# Changing a nanobody at the surface of a putative endonuclease

The nanobody covers a mixed surface on its target, a putative endonuclease: helices bearing charged and nonpolar side chains, a short strand with a phenylalanine, and a polar loop near the amino terminus.

Target sequence: MDKNKEEREVIKNNKTDDLHYIYMVECSDGSLYTGYTTDVERRLEEHNAGQGAKYTRGRIPVKLRHQESFKNRSQAQKREYEIKQLPRRKKEELID

Starting nanobody: EVQLVESGGGVVQPGGSLRLSCAASGFTFDIFTMSWVRQAPGKGPEWVSSIFGVSGTQLYADSVKGRFTISRDNSKNTLYLQMNSLRPEDTALYYCAKEPIFLPSKAYSSQGTLVTVSS

Predicted complex (target, then binder):
């Protein structure tokens, strides 16, 4: 039977707690930054406390605009690399 | 509006093959990771396979490695799943999805296509 159309959810305390994520944030200057983490909420807090990536430290606060989950780190990092190679216009289409 | 339409399901004997298709519209298909997810009767959703948009990197669940092949044709906005050496436990409703989805409670936006593997 058909399944409902629904928005994507992130379930932090699910029994699949060894998932790996890529995320994309919009920085305070409007630029986009893509990264990897095992805990998106914690990583955003690190960025916004000035303890994130060098790129984002001068560009806080950051806002989460896209994320994807993967079974292992290698899979997530391959996708992270792929997204980082996209021109800005293409990255913006992931935010929809 | 985003639309995903699956086809190619059917009834097949164990050891048989099927090729599923997913026609996509309403979004920039070529940059999204696309996935196949299946749901067997009485069970929750199980991720089957994913393929990256740009690089074409293919990912598989252990239960289907070596038997299933995911592919895409970005010029036709179409995702495929070639399923070989089918087993009764592959019986399920198969959905395509935009992006990998591992969340058990996440609902899918499409009808799916039914694959039944029985003697």
């Amino acid at each position: 039977m058909d399944k409902n159309k629904e928005e994507r959810e992130v379930i932090k305390n699910n029994k699949t707690d060894d998932l790996h994520y890529i995320y994309m944030v919009e920085c305070s200057d409007g630029s986009l930054y893509t990264g990897y983490t095992t805990d998106v909420e914690r990583r955003l807090e690190e960025h916004n406390a000035g303890q994130g990536a060098k790129y984002t430290r001068g560009r806080i606060p950051v806002k989460l605009r896209h994320q994807e989950s993967f079974k292992n780190r290698s899979q997530a990092q391959k996708r992270e690399y792929e997204i980082k190679q996209l021109p800005r216009r293409k990255k913006e289409e992931l935010i929809d | 509006e985003v639309q995903l339409v699956e086809s190619g399901g059917g009834v097949v004997q164990p050891g048989g093959s099927l090729r599923l298709s997913c026609a996509a519209s309403g979004f920039t298909f070529d940059i999204f990771t696309m996935s196949w997810v299946r749901q067997a009767p009485g069970k929750g959703p199980e991720w089957v396979s994913s393929i990256f948009g740009v690089s074409g990197t293919q990912l598989y669940a252990d239960s289907v490695k070596g038997r299933f092949t995911i592919s895409r044709d970005n010029s036709k906005n179409t995702l495929y799943l070639q399923m070989n050496s089918l087993r009764p436990e592959d019986t399920a409703l198969y959905y395509c999805a935009k992006e990998p989805i591992f969340l058990p409670s996440k609902a899918y936006s499409s009808q799916g296509t039914l694959v039944t593997v029985s003697s």

Numbering runs sequentially along each chain, without an antibody scheme. Target residues are labelled as such, and all others belong to the binder. Structures and binding effects alike are predictions from computer-modelled interfaces, not measurements. Each trial is compared with the baseline, the best design up to that point.

## Trial 1

Glycine goes in place of Pro104 and glutamate in place of Ser105, in the third binding loop. Neither original residue touches the target consistently. Predicted binding is reduced, and the starting design stays. The variant cannot be placed reliably on the target, so contacts offer no explanation.

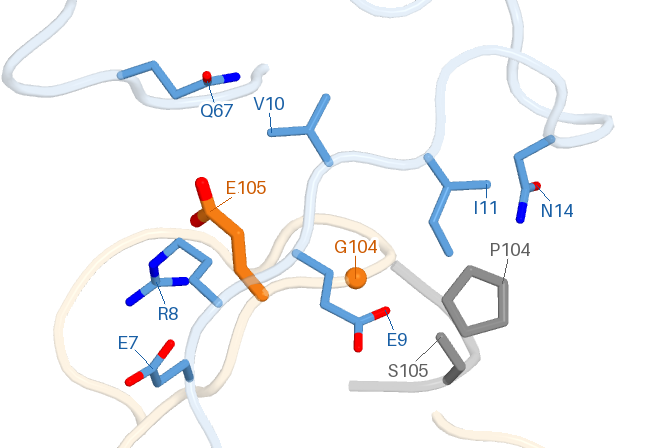
Glycine in place of Pro104 and glutamate in place of Ser105, overlaid on the earlier pose, with old side chains gray, new ones orange and target residues, including Arg8, Ile11 and Gln67, blue. These views use one predicted model apiece and draw its polar contacts as dashes; some don't hold up in repeat predictions, and the text doesn't count them.

## Trial 2

The changes are glycine in place of Ser55, which hydrogen-bonds to target Glu82, and arginine in place of Lys106, which has no regular partner. Predicted binding is essentially unchanged, and neither is kept. Gly55 only grazes target Glu82, and Arg106 remains free. The binder repositions, bringing Phe32 against target His66 and Trp47 against target Lys71, which may offset the lost bonds.

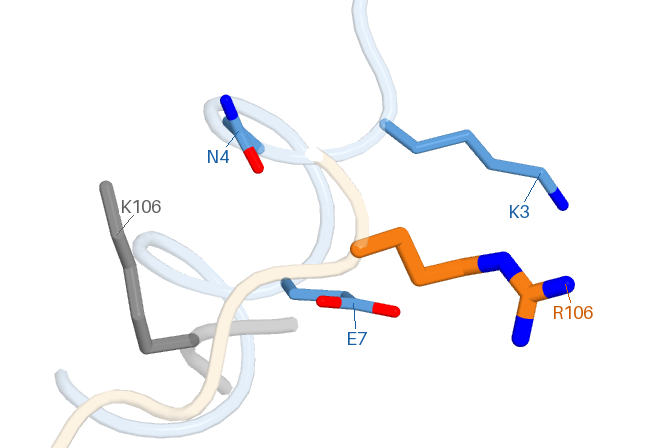
Arginine in place of Lys106 near target Lys3, Asn4 and Glu7, with the old binder overlaid on the new pose.

## Trial 3

Leucine in place of Thr33 removes a hydrogen-bond partner of target Arg79. Predicted binding stays about level, so threonine remains. Leu33 rests against target Phe70, apparently trading a polar contact for a nonpolar one of similar worth.

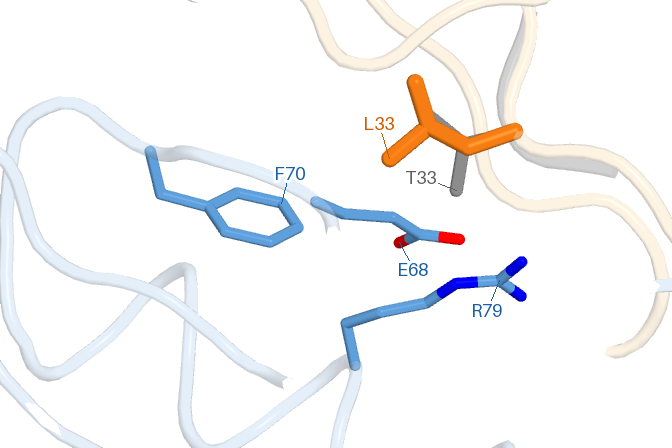
Leucine in place of Thr33, with target Glu68, Phe70 and Arg79.

## Trial 4

This trial puts tyrosine in place of Phe32 and isoleucine in place of Val54. Phe32 lies against target Leu94, while Val54 meets target Glu82 through packing and a backbone hydrogen bond. The pair reduces predicted binding and is dropped. No dependable arrangement emerges, so crowding by the larger side chains is only a guess.

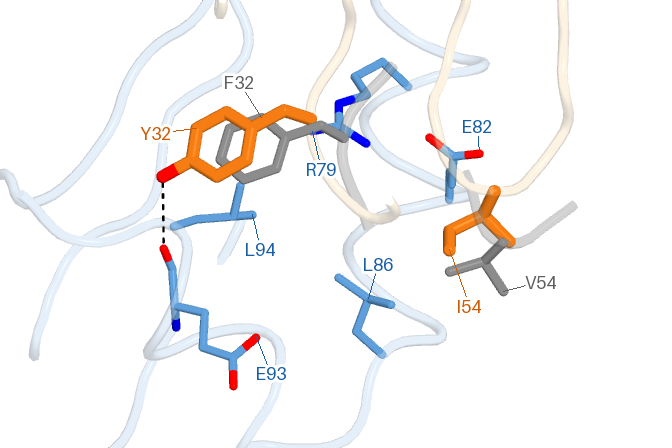
Tyrosine in place of Phe32 and isoleucine in place of Val54, with target Glu82 and Leu94.

## Trial 5

Valine goes in place of Ile31, which nestles against target Lys90, Glu93 and Leu94 and makes a backbone hydrogen bond to target Arg79. Predicted binding is improved, and Val31 enters the baseline. All those contacts persist, so they do not explain the gain. A branched side chain one carbon smaller may simply fit this helical patch more comfortably.

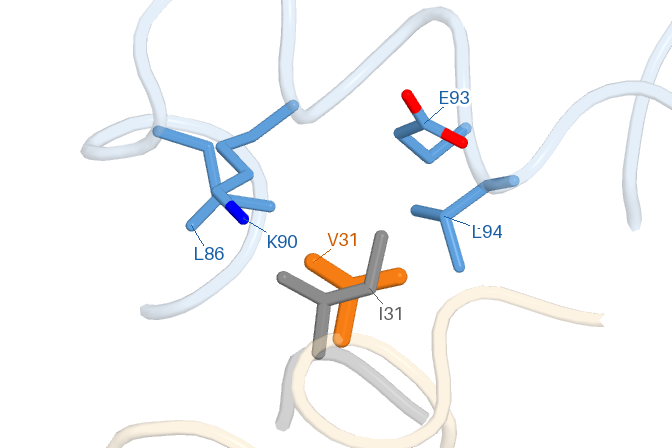
Valine in place of Ile31, with target Lys90, Glu93 and Leu94.

## Trial 6

Glutamate in place of Asp30 accompanies glycine in place of Phe52. Asp30 forms a salt bridge with target Lys90, and Phe52 touches target Phe70, Lys78, Arg79 and Glu82. Predicted binding is greatly reduced, and the baseline stands. The modelled complex is uncertain. Glutamate preserves the charge whereas glycine deletes a well-packed ring, making glycine the likelier cause, though neither is tested alone.

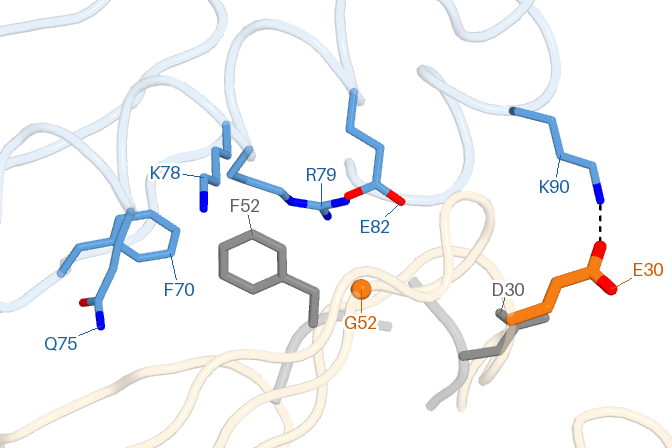
Glycine in place of Phe52 and glutamate in place of Asp30, with target Phe70, Arg79, Glu82 and Lys90.

## Trial 7

Methionine goes in place of Pro100, which sits against target Glu68, and proline in place of Ile101, which skims target Ser69. Together they improve predicted binding and are carried forward. Met100 covers target Ser69 and Phe70. Pro101 contacts target Ile11, with a hydrogen bond between their backbones, while Phe102 reaches the same residue and Leu103 meets target Val10. Moving the rigid proline may shape the binding loop to engage the target's strand and amino-terminal loop together.

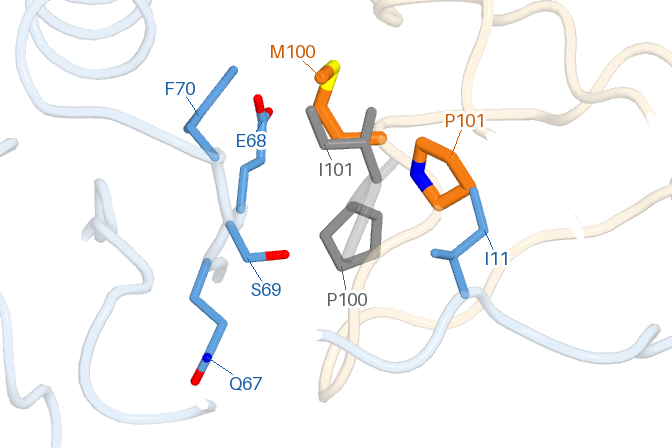
Methionine in place of Pro100 and proline in place of Ile101, with target Ile11, Ser69 and Phe70.

## Trial 8

Tyrosine in place of Phe32 is paired with glutamate in place of Ser105. The phenylalanine touches target Leu94, and the serine now hydrogen-bonds to target Ser69. Predicted binding is reduced, so both are discarded. Tyr32 adds hydrogen bonds to the backbone of target Glu93 and Leu94, but Glu105 finds no lasting partner. The binder moves, losing backbone bonds from Pro101 to target Ile11 and Phe102 to target Ser69, which plausibly outweighs the additions.

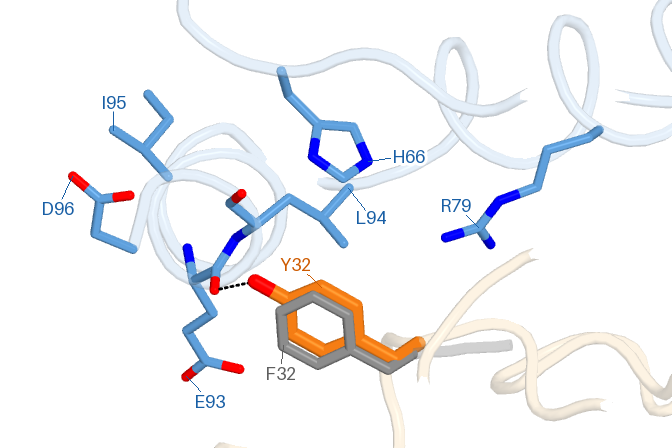
Tyrosine in place of Phe32, with target His66, Glu93 and Leu94.

## Trial 9

Isoleucine returns in place of Val31, beside target Lys90, Glu93 and Leu94, and valine goes in place of Pro101, the partner of target Ile11. With predicted binding reduced, the baseline holds. Ile31 keeps the same contacts, but Val101 scarcely reaches target Ile11, and Leu103 and Pro104 lose packing. A looser loop may add to the cost of undoing trial 5.

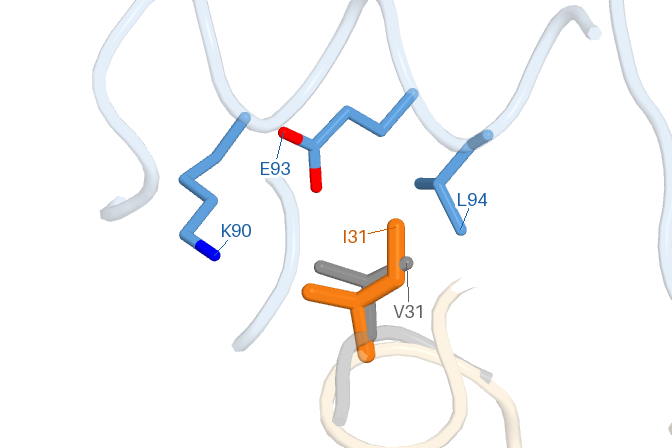
Isoleucine in place of Val31, with target Lys90, Glu93 and Leu94.

## Trial 10

The changes are valine in place of Phe32 and threonine in place of Phe102. Phe32 touches target Leu94; Phe102 spans target Ile11, Leu19, Ser69, Phe70 and Lys71. Predicted binding is reduced, and both rings stay. Val32 loses target Leu94. Thr102 hydrogen-bonds to target Ser69 but packs only against target Leu19, and Pro101 loses its backbone bond. The smaller side chains probably cover too little nonpolar surface.

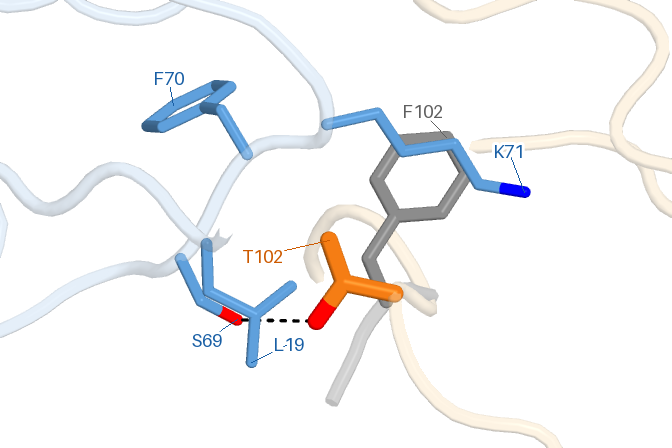
Threonine in place of Phe102 near target Leu19, Ser69, Phe70 and Lys71, with the old binder overlaid on the new pose.

## Trial 11

Leucine goes in place of Met100, which covers target Ser69 and Phe70, and isoleucine in place of Pro101, which bonds to target Ile11. Predicted binding is sharply reduced, and neither is retained. Both newcomers make only glancing contacts, and losses extend along the loop to Ser105. Since both are hydrophobic, shape seems to matter here: branched residues may reproduce neither methionine's reach nor proline's backbone restraint.

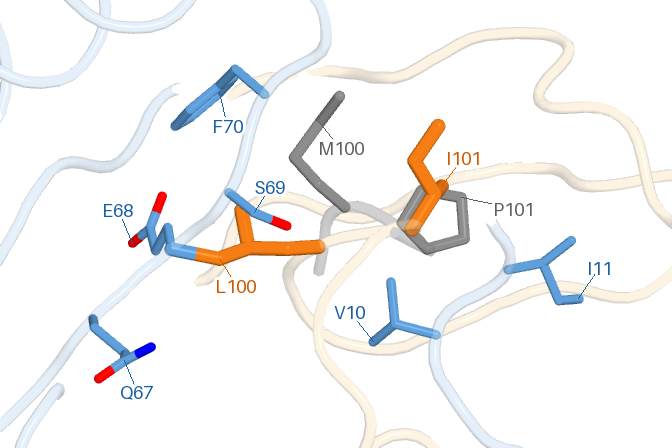
Leucine in place of Met100 and isoleucine in place of Pro101, with target Val10, Ile11, Ser69 and Phe70.

## Trial 12

Alanine in place of Gly53 comes with glycine in place of Pro104. Gly53 brushes target Arg79 and Glu82, and Pro104 now leans on target Tyr21. Predicted binding is improved, giving a new baseline. Backbone hydrogen bonds form from Ala53 to target Glu82, Gly104 to target Gln67 and Leu103 to target Ser69. Alanine may steady one loop while glycine lets the other approach the strand, but their contributions cannot be separated.

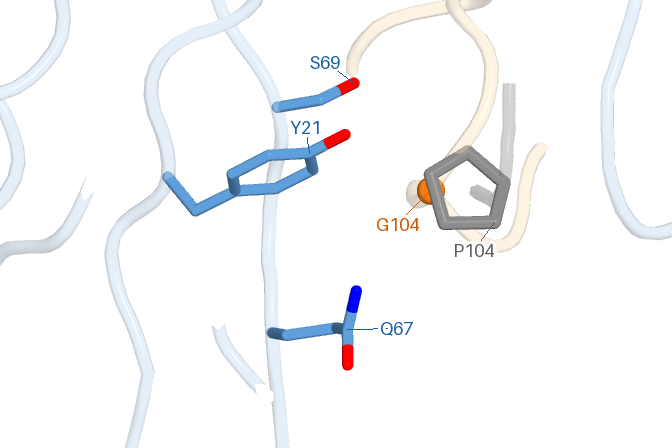
Glycine in place of Pro104, with target Tyr21, Gln67 and Ser69.

## Trial 13

Asparagine goes in place of Phe102, which touches target Ile11, Leu19 and Lys71, and glycine in place of Leu103, which touches target Thr16. Both old residues make backbone hydrogen bonds to target Ser69. The result is a large reduction in predicted binding, and the pair is set aside. Loss of nonpolar packing is plausible, but there is no trustworthy structure to check.

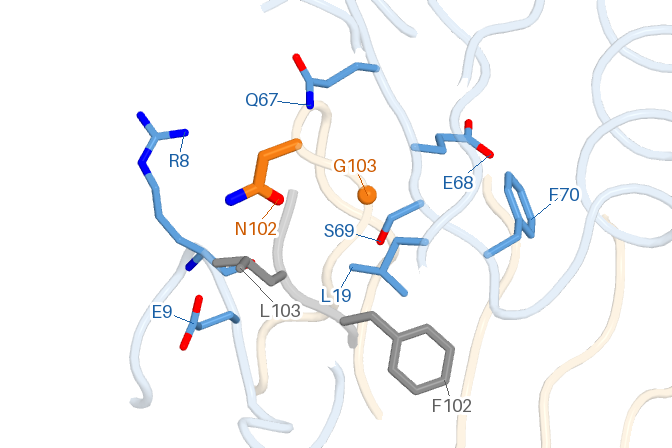
Asparagine in place of Phe102 and glycine in place of Leu103, overlaid on the earlier pose near target Leu19, Ser69 and Phe70.

## Trial 14

The sole change is tryptophan in place of Phe32, the neighbour of target Leu94. Predicted binding is greatly reduced, so phenylalanine stays. Trp32 keeps that contact and adds target His66, yet Phe102 loses its backbone bond to target Ser69 and Leu103 leaves target Thr16. The bulkier ring appears to gain local contact at the expense of the third binding loop.

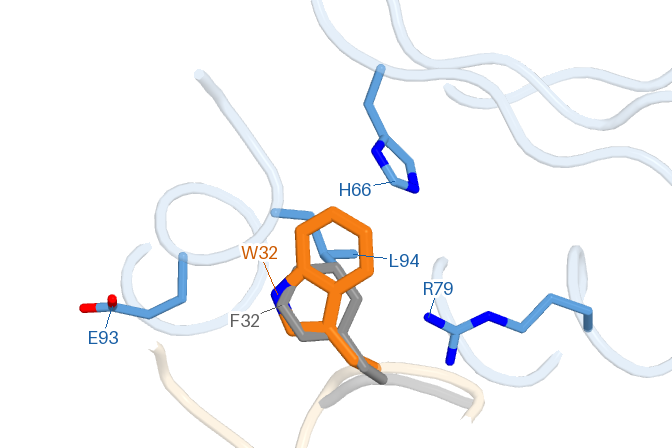
Tryptophan in place of Phe32, with target His66, Arg79 and Leu94.

## Trial 15

Tryptophan in place of Phe32, next to target Leu94, is combined with asparagine in place of Phe102, which contacts target Ile11, Leu19, Ser69 and Lys71. Predicted binding is again strongly reduced, leaving the baseline intact. The binder settles differently, with Trp32 against target His66 and Leu94 and Asn102 engaging only target Ser69. Tryptophan is costly on its own, so asparagine's share is unclear.

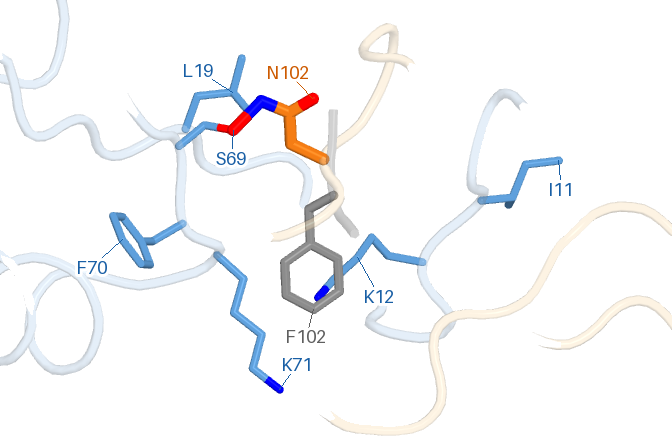
Asparagine in place of Phe102, with target Ile11, Leu19, Ser69 and Lys71.

## Trial 16

Leucine goes in place of Thr33, now only faintly touching target Glu68 and Arg79, and glycine in place of Leu103, which meets target Thr16 and Ser69. Predicted binding is improved, and both join the baseline. Leu33 packs against target Phe70, while Gly103 makes little contact. As the binder readjusts, Phe52 trades target Phe70 for target Glu82, Thr57 reaches target Lys78, and Gly104 loses its bond to target Gln67. Leucine alone makes little difference in trial 3, so the gain may depend on glycine or the intervening changes.

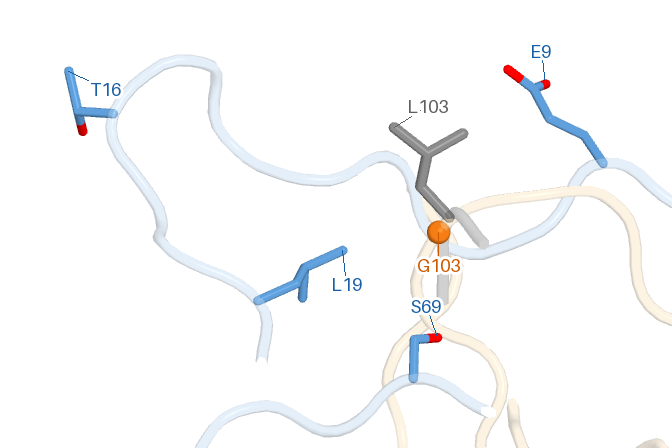
Glycine in place of Leu103, with target Thr16, Leu19 and Ser69.

## Trial 17

This trial puts lysine in place of Ala53, whose backbone bond is to target Glu82, and arginine in place of Gly104, now without a stable partner. Predicted binding is severely reduced, and both are rejected. No reliable complex results. Despite the nearby acidic residue, long positive side chains may be hard to accommodate in these loops.

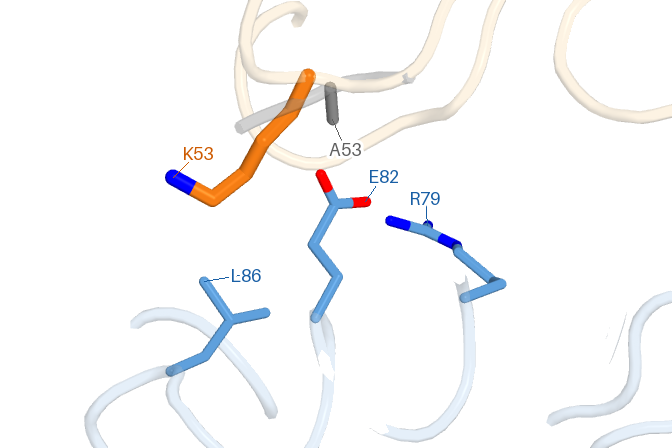
Lysine in place of Ala53, with target Arg79, Glu82 and Leu86.

## Trial 18

Isoleucine goes in place of Val31, against target Lys90, Glu93 and Leu94, and threonine in place of Leu33, against target Phe70. These reversions greatly reduce predicted binding and are not kept. Ile31 preserves its contacts, but Thr33 leaves target Phe70, and Ala53 loses its bond to target Glu82. Leu33 may now help seat the binder, although trial 5 suggests that isoleucine also carries a cost.

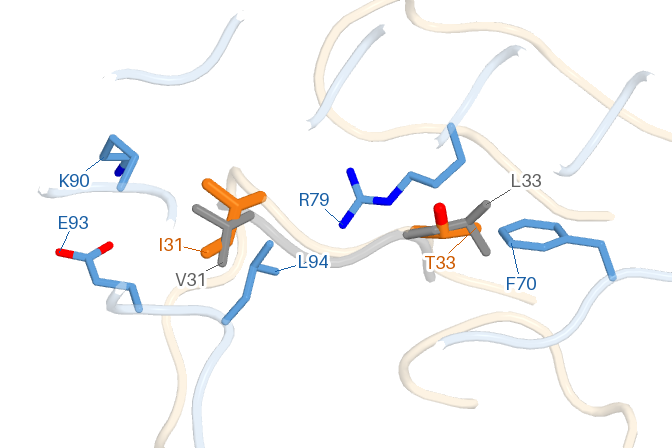
Isoleucine in place of Val31 and threonine in place of Leu33, with target Phe70, Arg79, Lys90 and Leu94.

## Trial 19

Glycine in place of Ala53 and valine in place of Pro101 alter residues with backbone bonds to target Glu82 and Ile11, respectively. Predicted binding is reduced by a wide margin, and the baseline remains. Both bonds vanish, leaving only light contacts. Each change frees the backbone, which may make the bound loop shapes harder to hold.

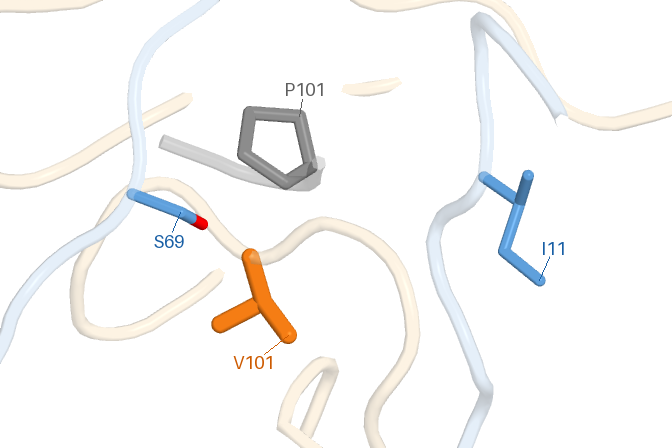
Valine in place of Pro101, with target Ile11 and Ser69.

## The resulting design

The best design comes from trial 16 and carries Val31, Leu33, Ala53, Met100, Pro101, Gly103 and Gly104. Its interface is modelled with confidence, and predicted binding is greatly improved over the start.

Final nanobody: EVQLVESGGGVVQPGGSLRLSCAASGFTFDVFLMSWVRQAPGKGPEWVSSIFAVSGTQLYADSVKGRFTISRDNSKNTLYLQMNSLRPEDTALYYCAKEMPFGGSKAYSSQGTLVTVSS

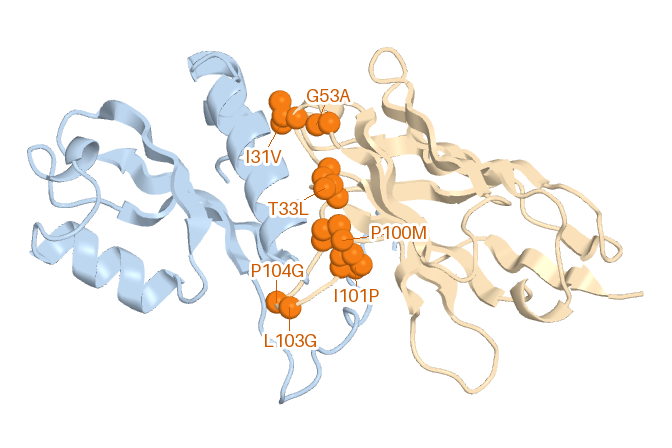
The whole final complex, with the target pale blue, the binder pale orange and side chains that differ from the start as orange spheres.

## What this target wants from a binder

At target Lys90, Glu93 and Leu94, the predictions favor closely sized nonpolar residues: valine over isoleucine at binder position 31, and phenylalanine over tryptophan at 32. These two preferences rest on single changes, whereas the others are inferred from paired changes and contacts. Alongside, Thr28 hydrogen-bonds to target Glu93 and Asp30 pairs with target Lys90.

Around target Lys78, Arg79 and Glu82, the favored arrangement is an aromatic Phe52 followed by a small Ala53, with backbone hydrogen bonds from binder positions 53 to 55. Hydrophobic Leu33 and Met100 cover target Phe70. Rigid Pro101 holds target Ile11, and aromatic Phe102 links that residue to the strand at target Ser69. Glycine suits binder positions 103 and 104 in this setting, though each also appears in a pair that reduces predicted binding.

The predictions disfavor variants that remove the rings at binder positions 32, 52 or 102, put branched residues at 100 and 101, place long positive side chains at 53 and 104, or carry glutamate at 105. They also caution against gaining a local contact while losing the backbone bonds to target Ile11 and Ser69.